A phenylalanine on a β-strand, with isoleucine, methionine and tyrosine side chains nearby, marks the site on this target, a bacterial VOC domain-containing protein. Loops bearing polar and acidic residues border it.

Target sequence: MRSTVVHFEIPFDEESRAISFYRELFGWEIVEIPETDYWLVNTVPTDEQGRPTEPGINGGMMKRAVPDHVTINYISVVSVDETLQKAESLGGKVIFPKTPIPQMGWFAHIVDTEGNAFGIMEEDPSAP

The starting design is a three-helix minibinder of 63 residues: SLSKWDAIVIYPMLVSMLYSRGFNDEESKKAYKEMQELFVEFIETGDIEYLKKASKIVKEVLQ

Predicted starting complex, target first:
Amino acid sequence: MRSTVVHFEIPFDEESRAISFYRELFGWEIVEIPETDYWLVNTVPTDEQGRPTEPGINGGMMKRAVPDHVTINYISVVSVDETLQKAESLGGKVIFPKTPIPQMGWFAHIVDTEGNAFGIMEEDPSAP
Amino acid sequence: SLSKWDAIVIYPMLVSMLYSRGFNDEESKKAYKEMQELFVEFIETGDIEYLKKASKIVKEVLQ
């Protein structure tokens, strides 16, 4: 199984400005999850489960929480535990520990040897 | 209605927002537990109102 980028997140400072930019430039479908201040970004169509039906990667947008909050990618992995251990042995740092997504899986955040943050996700329907 | 895939993408953001406060105080720990329980209800029922409540709990702690 390949570890691919499966999600991206783009922070913004001005909602309408950022959303208009990506809609006009690329024609992305950007839809707010009501009352959550989180916007789903569909670059390709999705099925009823929210999965891409064409080659491509979908993402999200949200208001920037801290000044150094930048675009982050999420990579799908077979095991968060094994990936975190390997990442540390390669000189990376775990900045957000393995955390359950109830009934869906696990995630964590890592900083690479270059100071770039990214997320990892493991699908696991039995996650607490 | 939202899919379980939609829930996957928002949940890490909500947890990360609480984590930025350190999880060291009782208010943040309580908010995390309540948010998690509401998220489970959303996953099991598909009712978006649970997800809205989960998001609201996190934002109220951060105010």

All structures and binding outcomes here are computed, not measured. Each round alters the parent, the best design so far. Substituted residues belong to the binder, and the residues they touch belong to the target.

Round 1 makes Tyr11Arg and Val15Pro in helix 1, where Tyr11 rests on target Ile101 and Pro102, and Val15 on Phe96 and Phe107. The pair appears to impair predicted binding severely. No reliable binding mode emerges, plausibly because proline disrupts the helix, although losing the aromatic ring may also matter.

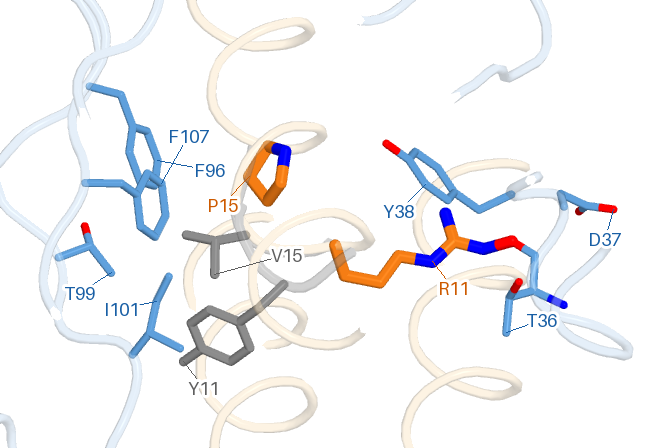
Tyr11Arg and Val15Pro near target Phe96, Ile101 and Phe107, with old side chains gray, new ones orange and target residues blue. In every panel, a dashed line is a polar contact in that particular model; the text counts only contacts that most of the models share.

Round 2 combines Lys4Leu, Asp6Gly and Phe39Tyr. Lys4 touches target Met104, Asp6 touches Leu40, and Phe39 lies against Ile101 and Pro102. The binder bearing them is predicted to stick far worse than the parent. Its placement is uncertain, so contacts cannot identify the cause.

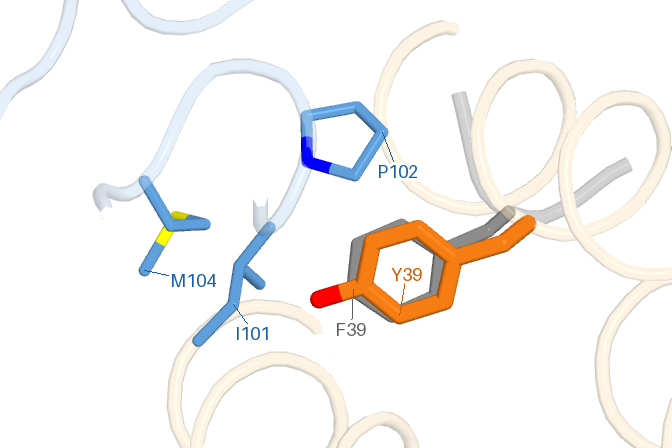
Phe39Tyr beside target Ile101, Pro102 and Met104.

Round 3 tests Asp6Asn, against target Leu40. The computed outcome is no real change in binding, and the parent stays. Asparagine keeps the contact, suggesting that the negative charge is dispensable.

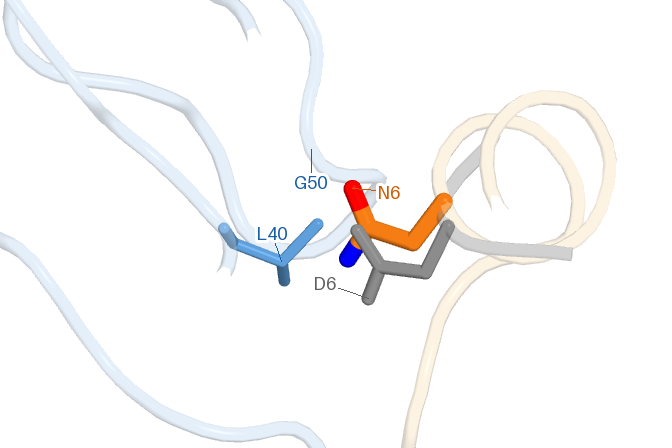
Asp6Asn with target Leu40 and Gly50.

Round 4 makes Pro12Val within helix 1, where the proline meets target Ile101 and Phe107. It appears to improve predicted binding greatly, and the variant becomes the parent. Val12 sits on Phe107, while binder Ser1 gains a hydrogen bond to the backbone of target Glu48. Restoring the backbone amide hydrogen that proline lacks may let the helix seat better.

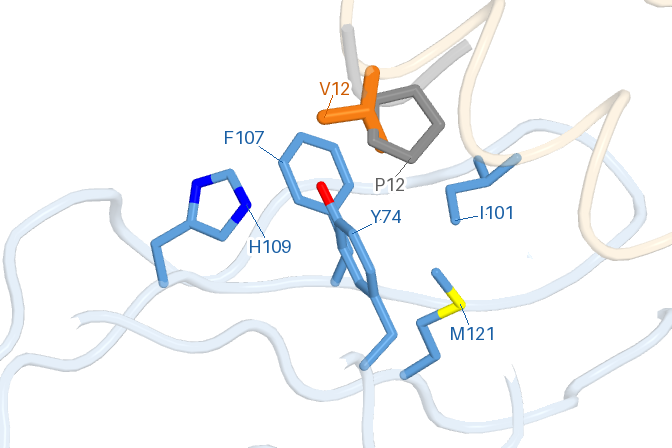
Pro12Val among target Tyr74, Ile101, Phe107 and Met121.

Round 5 introduces Ser1Thr, Ser3Leu and Tyr11Val. The serines contact target Glu48 and Gly50, respectively, and Tyr11 covers Ile101 and Pro102. This binder is expected to stick far worse than the parent. It has no dependable docked position, and any of the substitutions could be responsible.

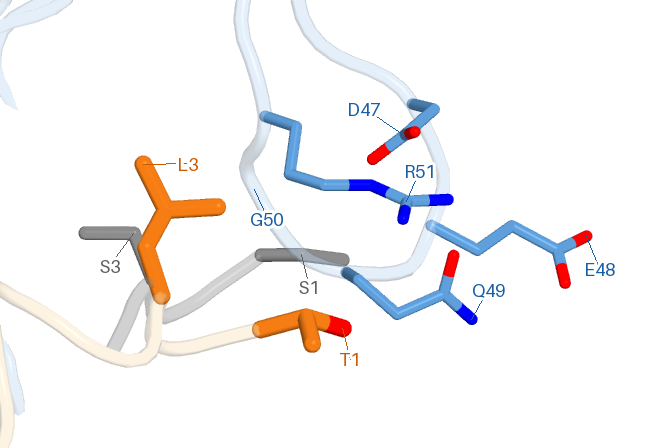
Ser1Thr and Ser3Leu, superposed on the parent's pose, near target Glu48, Gln49 and Gly50.

Round 6 pairs Val12Ala, at target Phe107, with Leu51Glu in helix 3, where leucine grazes Thr36. The predicted outcome is a large loss of binding. Ala12 still reaches Phe107 and Glu51 meets target Ile33 and Thr36, but Ser1 leaves Glu48. Alanine may fill the site poorly, or the new charge may be ill-suited beside Ile33.

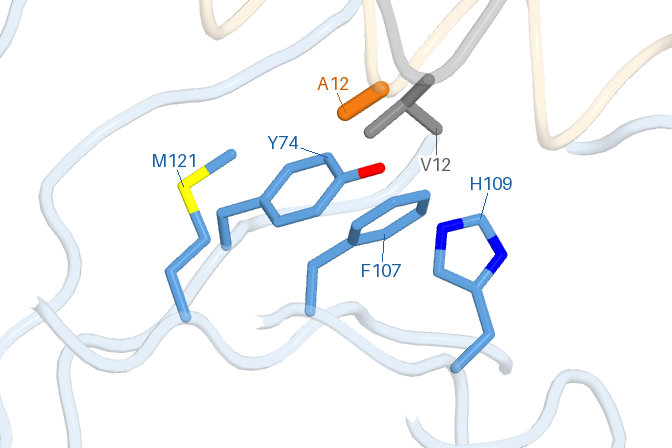
Val12Ala facing target Tyr74, Phe107 and Met121.

Round 7 makes Ile43Leu in helix 2, against target Met104. It appears to have no effect on predicted binding and is not kept. Leucine makes the same contact, as befits a similarly sized hydrophobic residue.

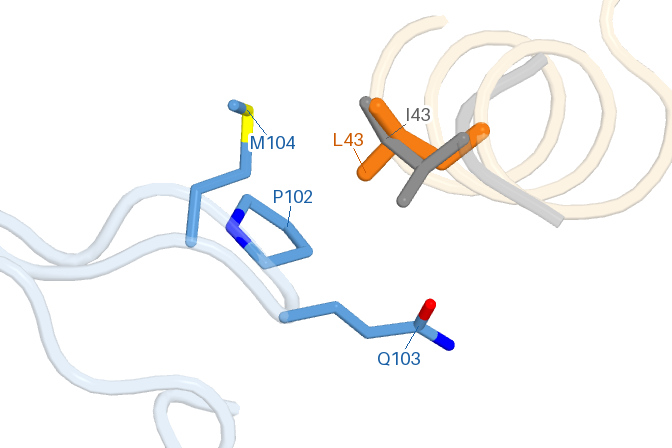
Ile43Leu beside target Gln103 and Met104.

Round 8 combines Asp6Ser, Val12Ile and Ile43Val. In this parent Asp6 hydrogen-bonds to target Tyr38, Val12 touches Phe107, and Ile43 touches Met104. The variant is predicted to stick worse than the parent. Ile12 adds target Tyr74, Ile101 and Met121, and Val43 adds Gln103, but Ser6 loses the hydrogen bond. The wider contact may not offset changes elsewhere.

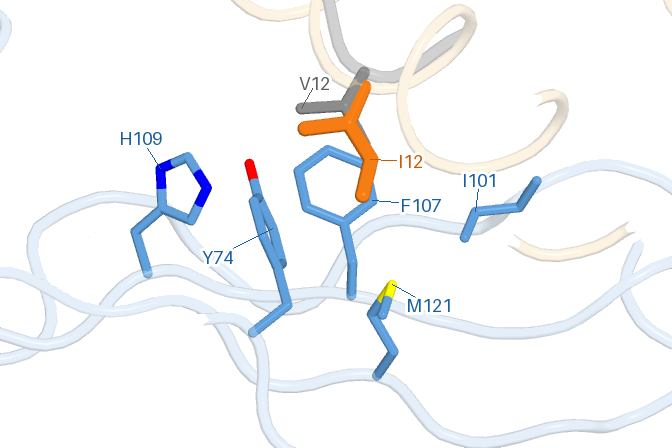
Val12Ile among target Tyr74, Ile101, Phe107 and Met121.

Round 9 joins Asp6Ser, again at target Tyr38, with Val15Leu and Tyr32Lys. Val15 lies on Phe96 and Phe107, and Tyr32 brushes Thr99. The modelled outcome is a large loss of binding. Leu15 leaves both rings, Ser6 makes only glancing contacts, and Lys32 has no stable partner. Leucine may fit the aromatic surface poorly, though its effect is not isolated.

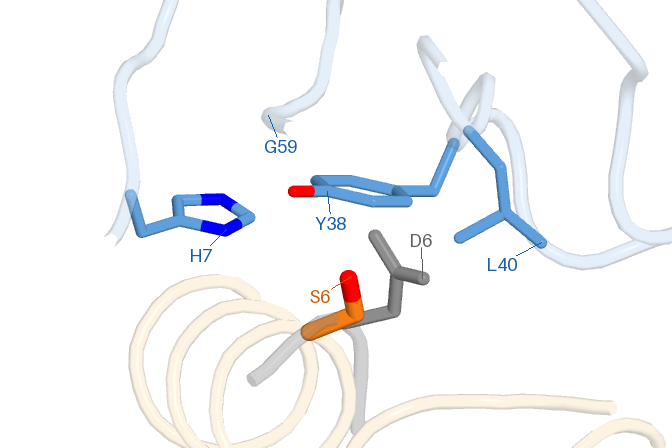
Asp6Ser near target His7, Tyr38 and Leu40.

Round 10 makes Leu2Arg, Val12Leu and Ile43Ala, at residues touching target Ile33, Phe107 and Met104, respectively. The set appears to impair predicted binding greatly. Leu12 adds Tyr74, but Arg2 only skims Ile33 and Leu40, and Ala43 trades Met104 for Gln103. Weaker hydrophobic packing at the periphery is one possible cause.

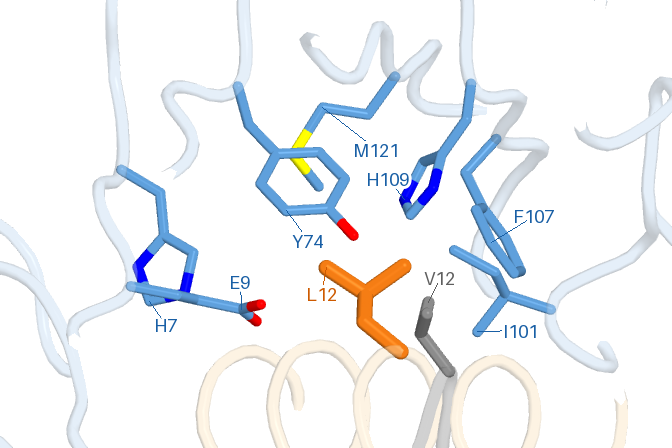
Val12Leu with target Tyr74, Phe107 and Met121.

Round 11 pairs Met13Tyr with Ser16Val. Met13 lies against target Tyr38 and Met62, while Ser16 scarcely reaches Phe96. The binder bearing both is predicted to stick better than the parent, and replaces it. Tyr13 keeps the same partners, and Val16 engages target Phe96, Phe107 and His109. Added nonpolar surface against these rings probably helps, but neither substitution can be credited alone.

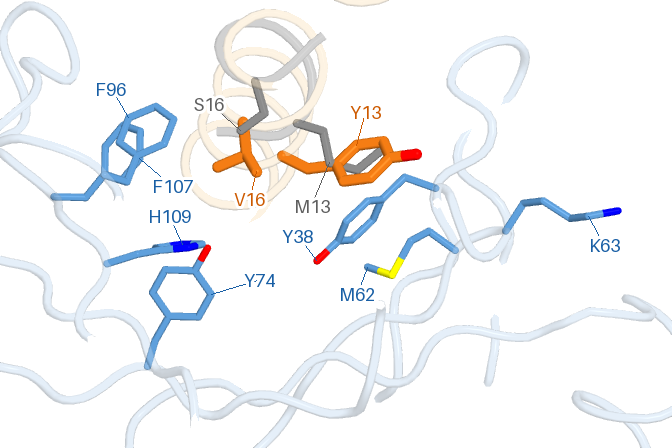
Met13Tyr and Ser16Val with target Tyr38, Met62, Phe96, Phe107 and His109.

Round 12 makes Ile10Ser and Phe39Met. Ile10 contacts target Ile33 and Tyr38, and Phe39 spans Ile101, Pro102 and Met104. The computed outcome is a loss of binding. Ser10 retains only Tyr38 and Met39 only Pro102, suggesting that hydrophobic bulk matters at one or both positions.

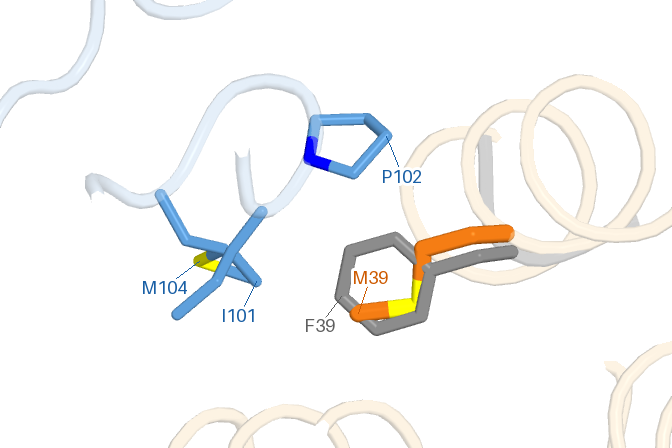
Phe39Met beside target Ile101, Pro102 and Met104.

Round 13 tests Ser20Thr, at a residue with no persistent target contact. It appears to leave predicted binding unchanged, and the parent stays. Threonine just grazes target Val66, probably too lightly to matter.

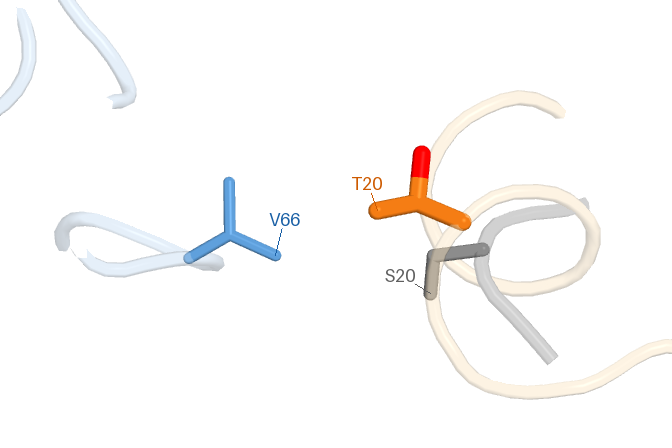
Ser20Thr near target Val66.

Round 14 combines Ile8Ala, Val12Met and Met35Ile. Ile8 touches target Ile101 and Met104, Val12 now meets Tyr74, Ile101, Phe107 and Met121, and Met35 has no steady partner. This binder is expected to stick better than the parent, and all three substitutions carry forward. Met12 keeps valine's partners, Ala8 retains Met104, and Ile35 stays off the interface, while binder Trp5 gains target Met104 and Glu123. Flexible methionine may fit the pocket more closely, and alanine may leave room for Trp5.

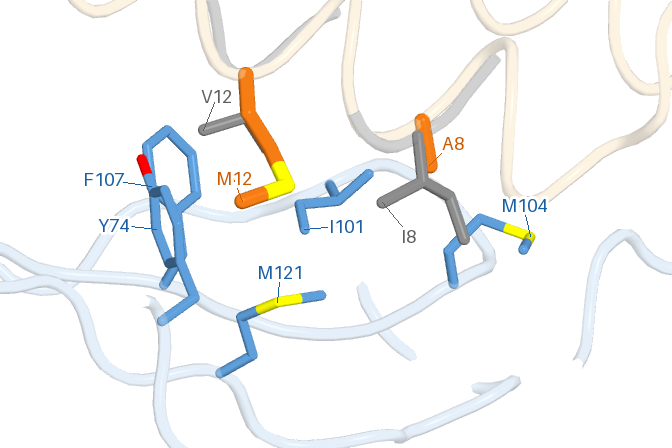
Val12Met and Ile8Ala among target Tyr74, Ile101, Met104, Phe107 and Met121.

Round 15 makes Met12Lys, in that pocket, and Tyr32Glu, where tyrosine brushes target Thr99 and Pro100. The predicted outcome is no real change in binding, and neither is kept. Lys12 loses Ile101 but forms a salt bridge with target Glu9 and a hydrogen bond to Tyr74. These may compensate for burying its charge, while its aliphatic stem packs much like methionine.

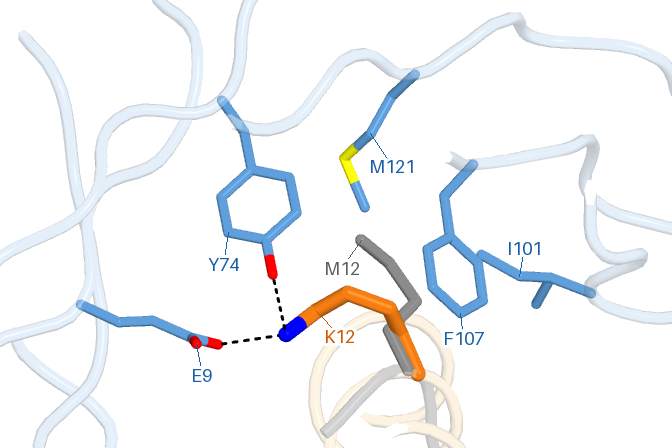
Met12Lys with target Glu9, Tyr74 and Phe107.

Round 16 introduces Met12Ala, Tyr13Ile and Val16Tyr. Met12 occupies the pocket, Tyr13 touches target Tyr38, Met62 and His69, and Val16 touches Phe96, Phe107 and His109. Together they appear to impair predicted binding. Ala12 keeps only Phe107 and Ile13 only Met62, while Tyr16 lies on Val66 and Phe96. Sparser packing along helix 1 is the likely reason.

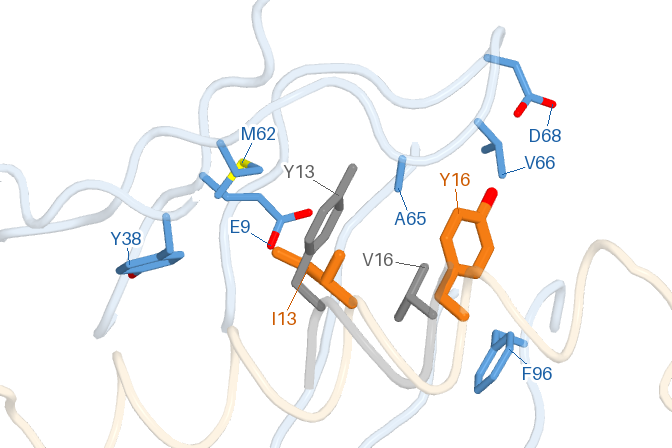
Tyr13Ile and Val16Tyr near target Tyr38, Met62, Val66 and Phe96.

Round 17 pairs Asp6Ser, at target Leu40, with Val16Ala, at Phe96, Phe107 and His109. The variant is predicted to stick about as well as the parent, which stays. Ser6 keeps Leu40, whereas Ala16 only skims Phe96 and His109. Valine's contacts therefore seem less important than round 11 might suggest.

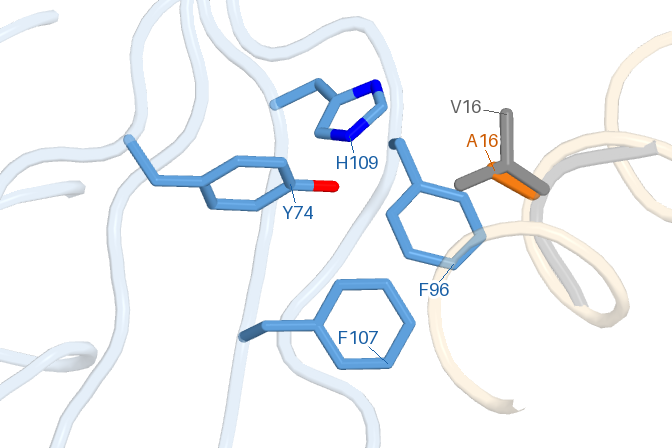
Val16Ala facing target Phe96, Phe107 and His109.

Round 18 makes Trp5Arg, Tyr11Lys and Ile43Ala. Trp5 shares a backbone hydrogen bond with target Gln49 and also contacts Gly50, Arg51, Met104, Met121 and Glu123. Tyr11 and Ile43 cover the target from Ile101 to Met104. The modelled outcome is a large loss of binding. Arg5 and Lys11 hydrogen-bond to the backbones of target Val6 and Pro100, respectively, but all three positions shed packing contacts, which the polar bonds apparently cannot replace.

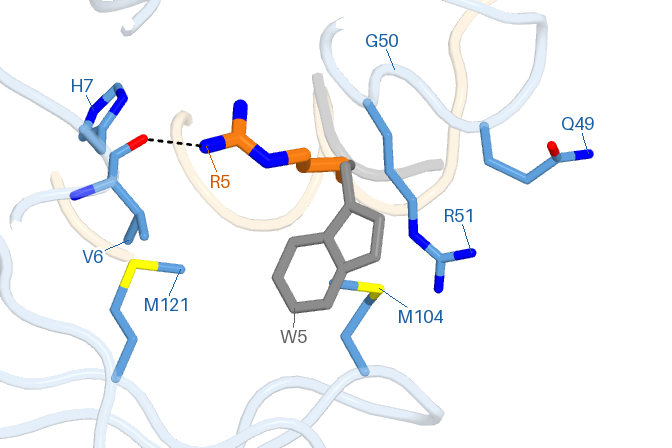
Trp5Arg among target Val6, Gln49, Gly50 and Met104.

Round 19 pairs Tyr32Asn with Lys59Asp. Tyr32 lightly touches target Thr99 and Pro100, and Lys59 forms a salt bridge with Asp37. The pair appears to have no effect on predicted binding and is not adopted. Asn32 has no lasting contact, and Asp59 places a like charge near Asp37. Solvent may screen this peripheral pair, making the salt bridge worth little.

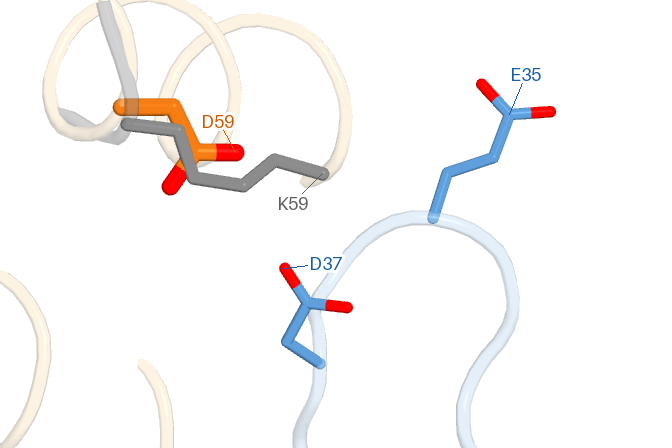
Lys59Asp near target Glu35 and Asp37.

The best design is that of round 14, which carries Ile8Ala, Pro12Met, Met13Tyr, Ser16Val and Met35Ile and is predicted to bind far better than the start.

Final sequence: SLSKWDAAVIYMYLVVMLYSRGFNDEESKKAYKEIQELFVEFIETGDIEYLKKASKIVKEVLQ

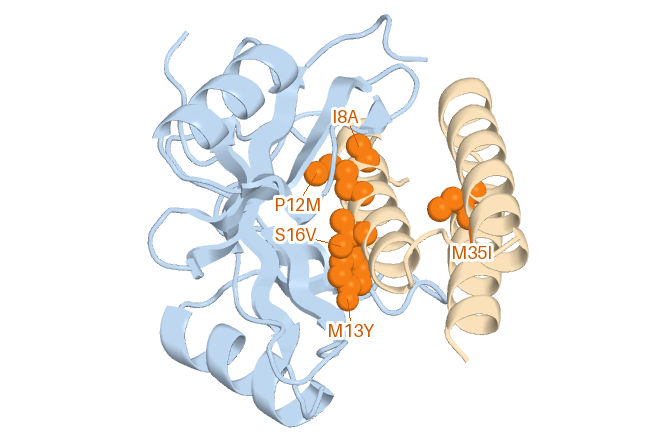
The final complex, with the target pale blue, the binder pale orange and side chains that differ from the start as orange spheres.

The predictions favor a proline-free helix 1 that lays a hydrophobic face across the target strands around Phe107. At binder position 12, replacing proline with valine gives the only gain traced to a single substitution. Methionine also suits this pocket, and lysine is tolerated, probably through target Glu9. Variants with alanine, isoleucine or leucine there fare worse, though always alongside other substitutions.

Around this center, the favored binders keep aromatic residues at positions 5, 11 and 39, against the target stretch from Ile101 to Met104, and tyrosine at 13, against Tyr38 and Met62. They have valine at 15, a small nonpolar residue at 16, and isoleucine or leucine at 2, 10 and 43. Most of these preferences are inferred from combined substitutions. Binder positions 6, 20, 32 and 59 accept at least some polar alternatives. The changes to avoid are proline within helix 1 and replacement of the flanking aromatic and aliphatic contacts with charged or much smaller side chains.